# A helical minibinder against a mycobacterial SnoaL-like protein

The binder covers a largely hydrophobic stretch of β-strands on a SnoaL-like domain-containing protein from Mycobacteriaceae. Aromatic and aliphatic side chains make up much of this surface, with a few charged residues alongside.

Target sequence: MERRKFIVGAAMAASVPLAVACSRTQNNASEFQALPVSDERVQNFMKYYNEFWTDPAKAVQQYTASDLVYTSTSGQDFDQAGLTGRLNDWAQGFTRVKSEPVWAAALDKGEILIILRDTSVHSGEFRGNAATNRELVDDSIFTVAYDSQNKITRYSQYADYGGISDTVGAENLSQLHGMA

Starting binder, 69 residues: SRYTEIHKLLIKLIQEGNKVDDPEVQEDILDLMEKFLKVMATDDDSDDSEDMVELLEAMEEFEEKYLNQ

Computed backbone of the complex, before any changes:
């Protein structure tokens, strides 16, 4: 069984070794810096994330700013109402088992990044795909910004839709992303 | 599927790298994430974009440095 370096196979044109030092922060929180997953900002996002599985509308209203912009994996922007609708899809289609932050960082301009491992079961209809009762393990990358009142004012999600597609048996990726 | 492959590989690299007891690994994970975010901010999804090439090279170097095969 041949094992290929997938990274090498994707970057056949690579040519230059670069001894690049990561940026050393000397003055502010605008530079990227690793955070423990116990960081308050990470844990505040996790409170929101865990609560929306029970009641998406309530969680969005309680934890996000009225001017919220959520950016989906497909790159579309949504306000509070649009986000609520998308979370309703997830809460109907999946029964959540657990969500765990596995890595986090502070980004530029006070934003944070969270890699979140989410385990759930495809227990209901999801965006045109009948329940399979398969377990989904989705590792999503989130970027999160807070306003001066500690409300989520912007967040983006980069989920593994290939893995989601395999779990639900989807044939229409546009519909799976919720673009239909 | 290109996004899906890169996403899966990136997460795997970070998960395996996070097990490495080397303080440099966290700085190199930060570098990977910065490059990933640059790619995601770009509307150019071509294989030969400068941001994509930098990300893929950094992922290869990370794997070679920390995850010996």
């Amino acid at each position: 069984m041949e094992r290929r370096k997938f990274i090498v196979g994707a970057a056949m044109a690579a040519s230059v070794p670069l001894a690049v030092a990561c940026s050393r922060t000397q003055n502010n929180a605008s530079e990227f810096q690793a955070l423990p997953v116990s960081d308050e900002r990470v844990q505040n996002f996790m409170k929101y994330y865990n609560e929306f599985w029970t009641d998406p509308a309530k969680a969005v209203q309680q934890y996000t700013a009225s001017d919220l912009v959520y950016t989906s994996t497909s790159g579309q922007d949504f306000d509070q109402a649009g986000l609520t609708g998308r979370l309703n899809d997830w809460a109907q289609g999946f029964t959540r088992v657990k969500s765990e932050p596995v890595w986090a960082a502070a980004l530029d301009k006070g934003e944070i990044l969270i890699i979140l491992r989410d385990t759930s079961v495809h227990s209901g209809e999801f965006r045109g795909n009948a329940a399979t009762n398969r377990e989904l393990v989705d590792d999503s990358i989130f970027t999160v910004a807070y306003d001066s009142q500690n409300k989520i004012t912007r967040y983006s999600q980069y989920a593994d839709y290939g893995g989601i597609s395999d779990t639900v048996g989807a044939e229409n990726l546009s519909q799976l992303h919720g673009m239909a | 599927s290109r996004y899906t492959e890169i996403h899966k590989l990136l997460i795997k690299l970070i998960q395996e790298g996070n097990k490495v007891d080397d303080p440099e690994v966290q700085e190199d994970i930060l570098d990977l994430m910065e490059k990933f975010l640059k790619v995601m901010a770009t509307d150019d999804d071509s294989d030969d974009s400068e941001d994509m090439v930098e990300l893929l090279e950094a992922m290869e170097e990370f794997e070679e440095k920390y995850l010996n095969q």

Binder helix 1 lies across target I115 and I141 and the charged target residues R117, D139 and D160. Helix 2 covers target W103, L113 and Y158 and reaches target F32 in a loop. Helix 3 makes no steady contact.

All structures and binding outcomes here are computer predictions, not measurements. Each trial applies several swaps to the working design, the best one so far. Residues belong to the binder unless marked as the target's.

## The contact faces of helices 1 and 2

Trial 1 combines H7→R, K8→Y, L56→F and E57→R, and is predicted to bind far worse than the starting design. H7 normally hydrogen-bonds to the backbone of target D139 and Y158, while K8 rests against target D160. The variant has no reliable placement, so any cause is inferred: arginine may be too long for the histidine's site, and tyrosine removes a positive charge beside an aspartate.

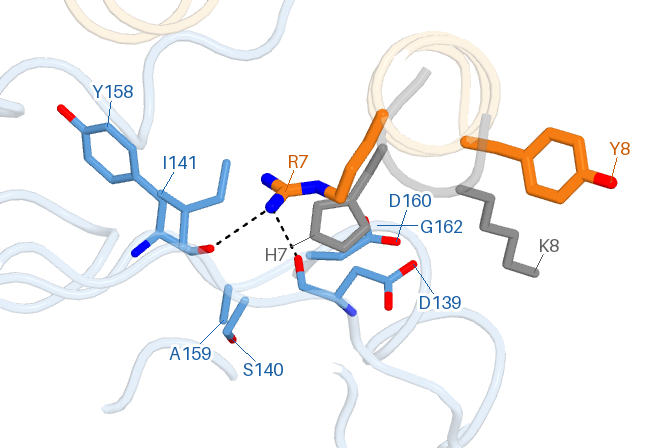
H7→R and K8→Y near target D139, Y158 and D160, with old side chains gray, new ones orange and target residues blue. Throughout, dashed lines are the polar contacts of just the one model drawn; some don't hold up in repeat predictions, and the text doesn't count them.

Trial 2, with L13→P, Q26→E, F36→S and E63→L, is a much poorer predicted binder, and its position on the target is uncertain. Serine probably cannot replace the ring of F36 against target I141 and Y158, and glutamate may alter the hydrogen bond from Q26 to target W103. L13 has no steady contact, but a proline there could disrupt helix 1.

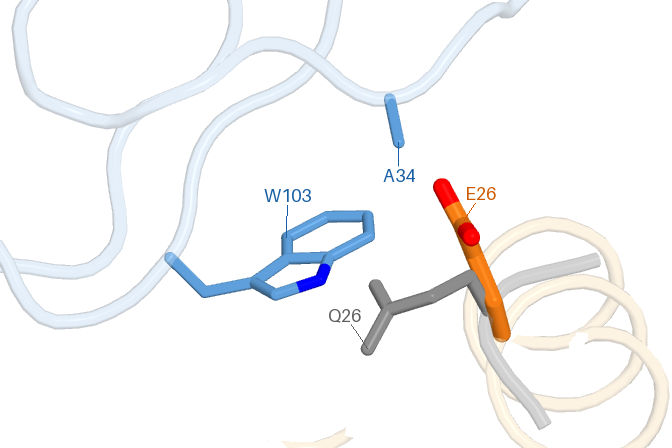
Q26→E beside target A34 and W103, with the variant overlaid on the earlier pose.

Trial 3 makes Y3→R, I11→R, E57→L and E61→F. The result is expected to be a far weaker binder, and no dependable complex emerges. I11 ordinarily nestles against target I115, D139 and I141. Despite the nearby aspartate, arginine may be costly to bury between isoleucines. The contacts of Y3 with target T73 and A159 are also at risk.

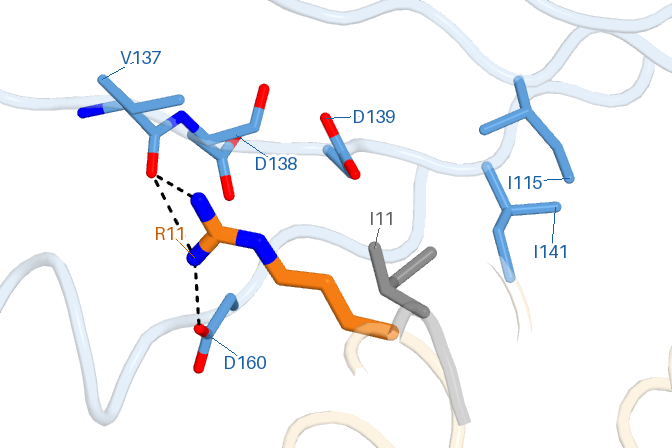
I11→R among target I115, D139 and I141.

In trial 4, L10→Q, I11→R, M33→Q and L37→F give a design predicted to bind much worse. It has no settled pose to inspect. In the working design, M33 lies on target W103, L113 and I141, and L37 sits among target F32, L113, T143 and Y158. Making both helices more polar over this greasy surface is a plausible cause, although the bulk of F37 could also matter.

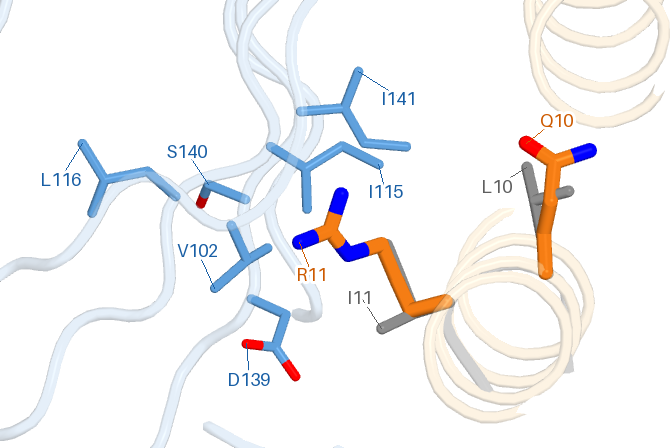
I11→R and L10→Q near target I115 and I141, with the variant superimposed on the earlier pose.

## Helix 1 and the target's charged residues

Trial 5 introduces K8→Y, Q26→N and E57→Y, and is a far poorer predicted binder. The binder shifts, and Y8 only grazes target D160, where lysine sat closely. N26 keeps the hydrogen bond to target W103 and meets target A34, while Y57 reaches target V16. The loosened contact at position 8 is a likely contributor, though it is not tested alone.

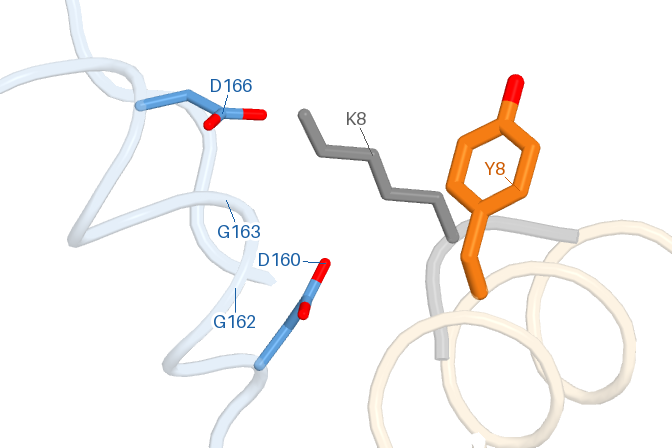
K8→Y beside target D160, G162 and D166.

With I11→V, L13→V, Q15→E and I29→V, trial 6 is predicted to bind worse. The shorter V11 keeps target D139 but loses target I115 and I141. In the shifted pose, E15 turns a hydrogen bond with target R117 into a salt bridge, and N18 joins V29 against target W103. The lost hydrophobic packing may outweigh these additions.

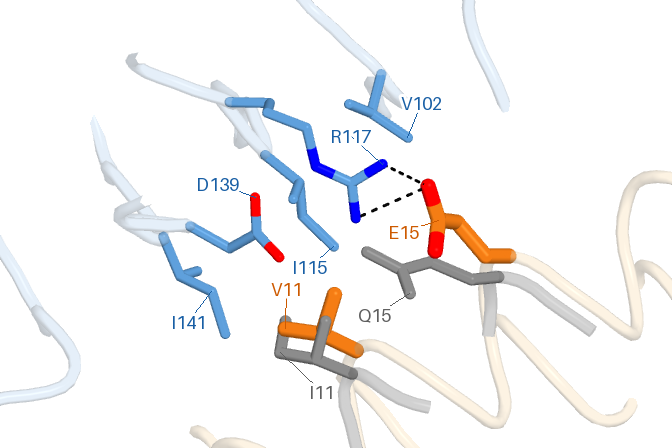
I11→V and Q15→E with target I115, R117, D139 and I141.

Trial 7 carries K8→L, Q15→N and E63→R, and is expected to be a much weaker binder. L8 still leans on target D160 but offers no complementary charge. The shorter N15 hydrogen-bonds to target D139 instead of target R117, and T4 leaves target G162 as the binder moves. Helix 1 seems less well matched to the charges around it.

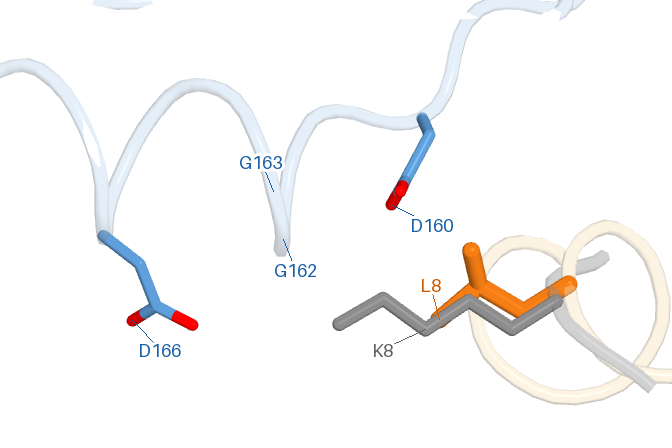
K8→L near target D160 and G162.

Trial 8 brings together H7→M, K8→R, Q15→E and E34→D. It is predicted to bind better, and all four swaps enter the working design. M7 gives up histidine's hydrogen bonds and lies against target I141, Y158, A159 and D160. R8 forms a salt bridge with target D160, E15 forms one with target R117, and D34 stays on target F32. As the pose adjusts, I11 loses target I141 and F36 loses target Y158.

Added nonpolar packing and matched charges plausibly explain the gain, but no single swap can take the credit. Trial 6 shows that the E15 salt bridge does not guarantee one.

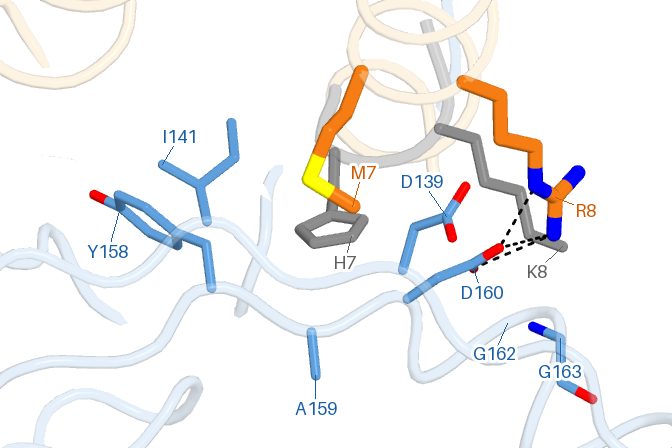
H7→M and K8→R against target I141, Y158, A159 and D160.

## Helix 2 and the surface around target W103

Trial 9 applies E5→A, N18→Q and M33→H to the new working design, giving a far poorer predicted binder. The variant cannot be placed with confidence. E5 and N18 only brush the target, whereas M33 now sits among target F32, W103, L113 and I115. A rigid, polar imidazole probably fits poorly in those surroundings.

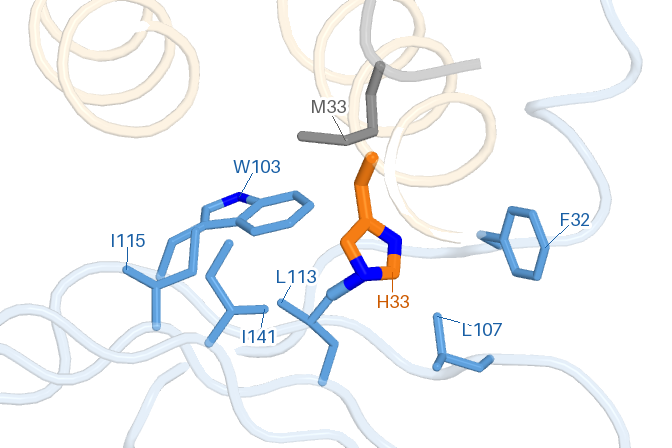
M33→H among target F32, W103, L113 and I115.

The swaps in trial 10 are L30→Q, F36→L, D43→N and E60→D, and the design is predicted to bind far worse. No convincing pose is found. L30 normally covers target F32, Q33 and W103, so glutamine would put an amide between aromatic rings, and L36 may fit target I141 less well than phenylalanine. D43 and E60 touch target S15 and K5 respectively, outside the main site, and their replacement could also contribute.

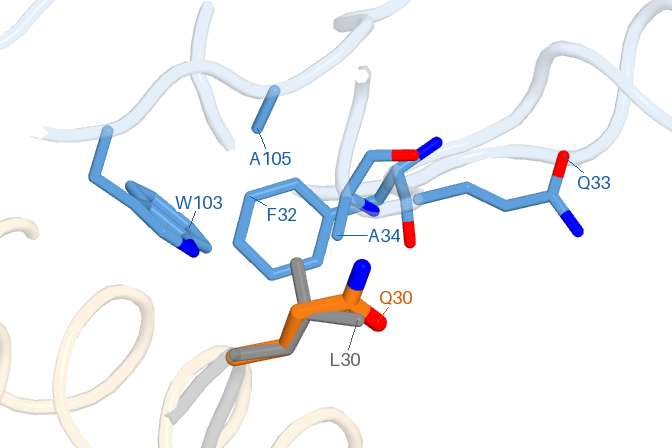
L30→Q near target F32, Q33 and W103, with the variant placed on the earlier pose.

Trial 11 tests R2→L, M33→A, M40→Q and D45→T, and is expected to be a weaker binder. A33 retains only target W103 from methionine's partners, and L2 drops the contacts of R2 with target V8 and G9. Q40 stays on target Y158, though with a more polar side chain. The binder resettles, bringing I11 to target I141, F36 to target Y158 and L37 to target L107. These mixed changes do not single out a cause.

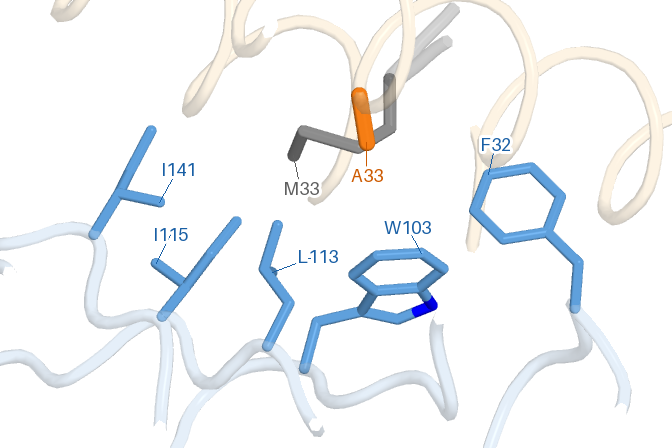
M33→A with target F32, W103, L113 and I115.

Trial 12, with I6→L, I29→M and M33→A, is a better predicted binder and becomes the working design. M29 lies on target W103 as isoleucine did, A33 again touches only that ring, and L6 has no steady contact. In the adjusted pose, I11 regains target I141 and L37 regains target T143, while T4 parts from target D160.

A small residue at 33 with a flexible one a turn away may let the helices seat differently on the strands. Since M33→A also appears in trial 11, the accompanying swaps must account for the opposite outcomes.

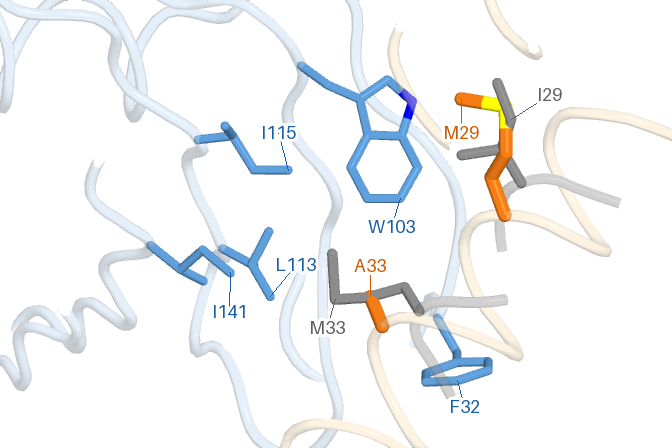
M33→A and I29→M around target W103, L113 and I115.

## Both helices across the target strands

Trial 13 makes M7→V, I14→G, D34→Y and L37→Y, and is predicted to bind much worse. V7 reaches only target D139, abandoning methionine's site. G14 loses the hold of I14 on target W103 and I115, and may also loosen the helix. The tyrosines find partners: Y34 meets target A29, S30 and F32, while Y37 touches target F32 and L107 and hydrogen-bonds to target E111. However, the binder moves, and R8 and I11 lose their packing against target D160 and I141. New contacts at the edge apparently cannot offset losses along helix 1.

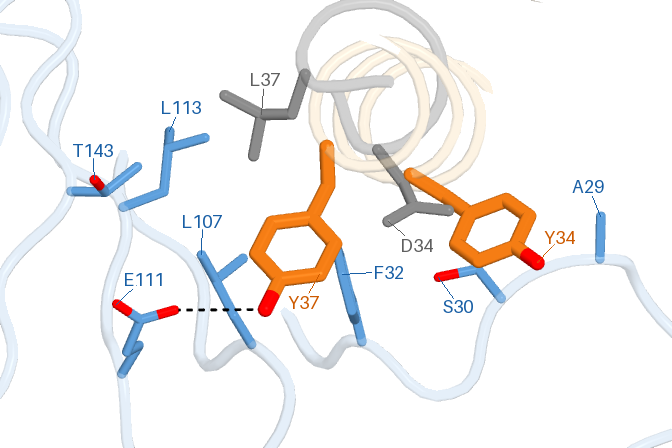
L37→Y and D34→Y near target S30, F32, L107 and E111.

R8→K, I11→M, E15→A and M29→F make up trial 14, which is expected to be a far weaker binder. K8 touches target D160 without a salt bridge, and A15 cannot pair with target R117. M11 loses target I115, which F29 now contacts along with target W103. That tryptophan in turn loses its packing with I14 and its hydrogen bond with Q26. Both the missing charge pairs and crowding by the new ring may contribute.

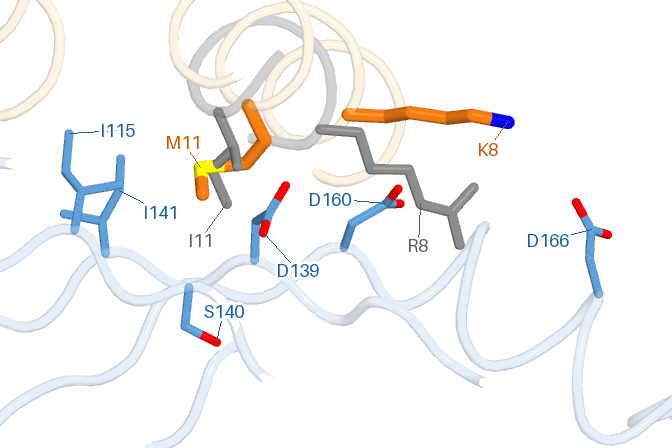
I11→M and R8→K near target I115, I141 and D160, with the old binder overlaid on the new pose.

Trial 15 combines M7→S, M29→Y and F36→A, yielding a much poorer predicted binder with no trustworthy pose. M7 and F36 approach target I141 from different helices, so shortening both probably leaves it poorly covered. Tyrosine at 29 may also crowd target W103.

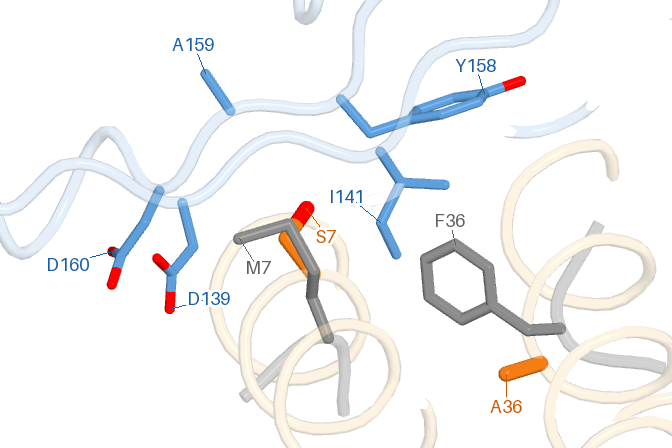
M7→S and F36→A around target I141 and Y158, with the variant superimposed on the earlier pose.

In trial 16, the design with M7→W, R8→H, E15→R and M40→L is predicted to bind far worse. Its placement is unresolved, but chemistry suggests several causes. R15 would face the like charge of target R117, and the mostly neutral H8 is a poor salt-bridge partner for target D160. Tryptophan may overfill methionine's site, while the effect of L40 beside target Y158 is unclear.

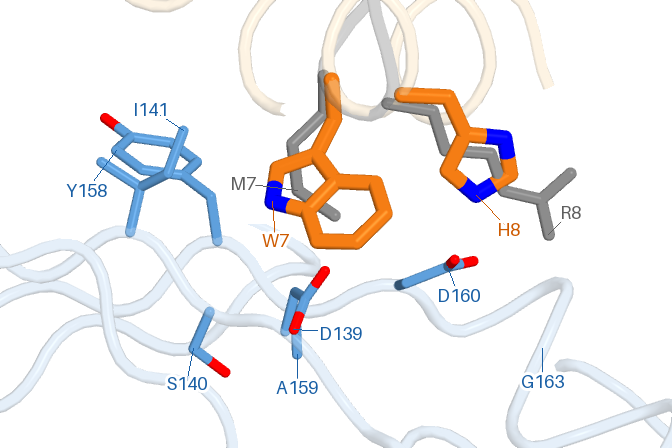
M7→W and R8→H near target I141, Y158 and D160, with the variant overlaid on the earlier pose.

## The whole interface

The best design is that of trial 12, which is predicted to bind far better than the start and has a confidently modelled interface. It carries I6→L, H7→M, K8→R, Q15→E, I29→M, M33→A and E34→D.

Final binder: SRYTELMRLLIKLIEEGNKVDDPEVQEDMLDLADKFLKVMATDDDSDDSEDMVELLEAMEEFEEKYLNQ

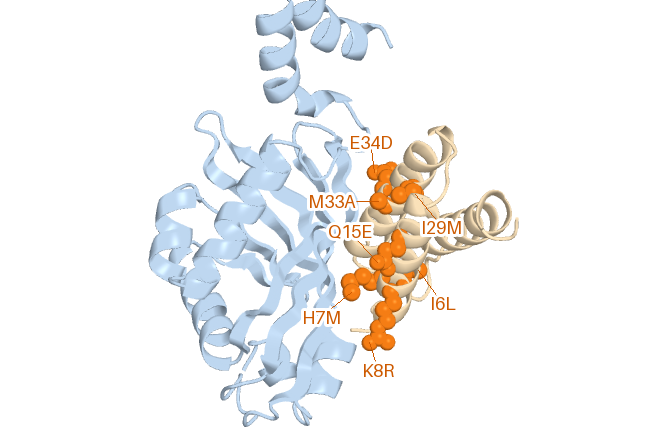
The final complex, with the target pale blue, the binder pale orange and side chains that differ from the start as orange spheres.

Because swaps always come in groups, preferences at single positions are inferences. On helix 1, the predictions favor a nonpolar ridge: methionine at 7 against target I141 and Y158, and isoleucines at 11 and 14 over target I115. Beside it they favor complementary charges, with R8 facing target D160 and E15 facing target R117.

On helix 2, they favor surrounding target W103 with a hydrogen-bonding Q26 and nonpolar M29, L30 and A33, although the small alanine is favored only alongside L6 and M29. D34 rests on target F32, and the hydrophobic F36, L37 and M40 extend coverage to target I141, L113 and Y158.

The predictions disfavor combinations that shrink the helix 1 ridge or F36, put charged or polar side chains at 11, 30 or 33, or break the salt bridges. The same holds for those that bring aromatic rings to 7, 8, 29 or 37, or place proline or glycine within helix 1.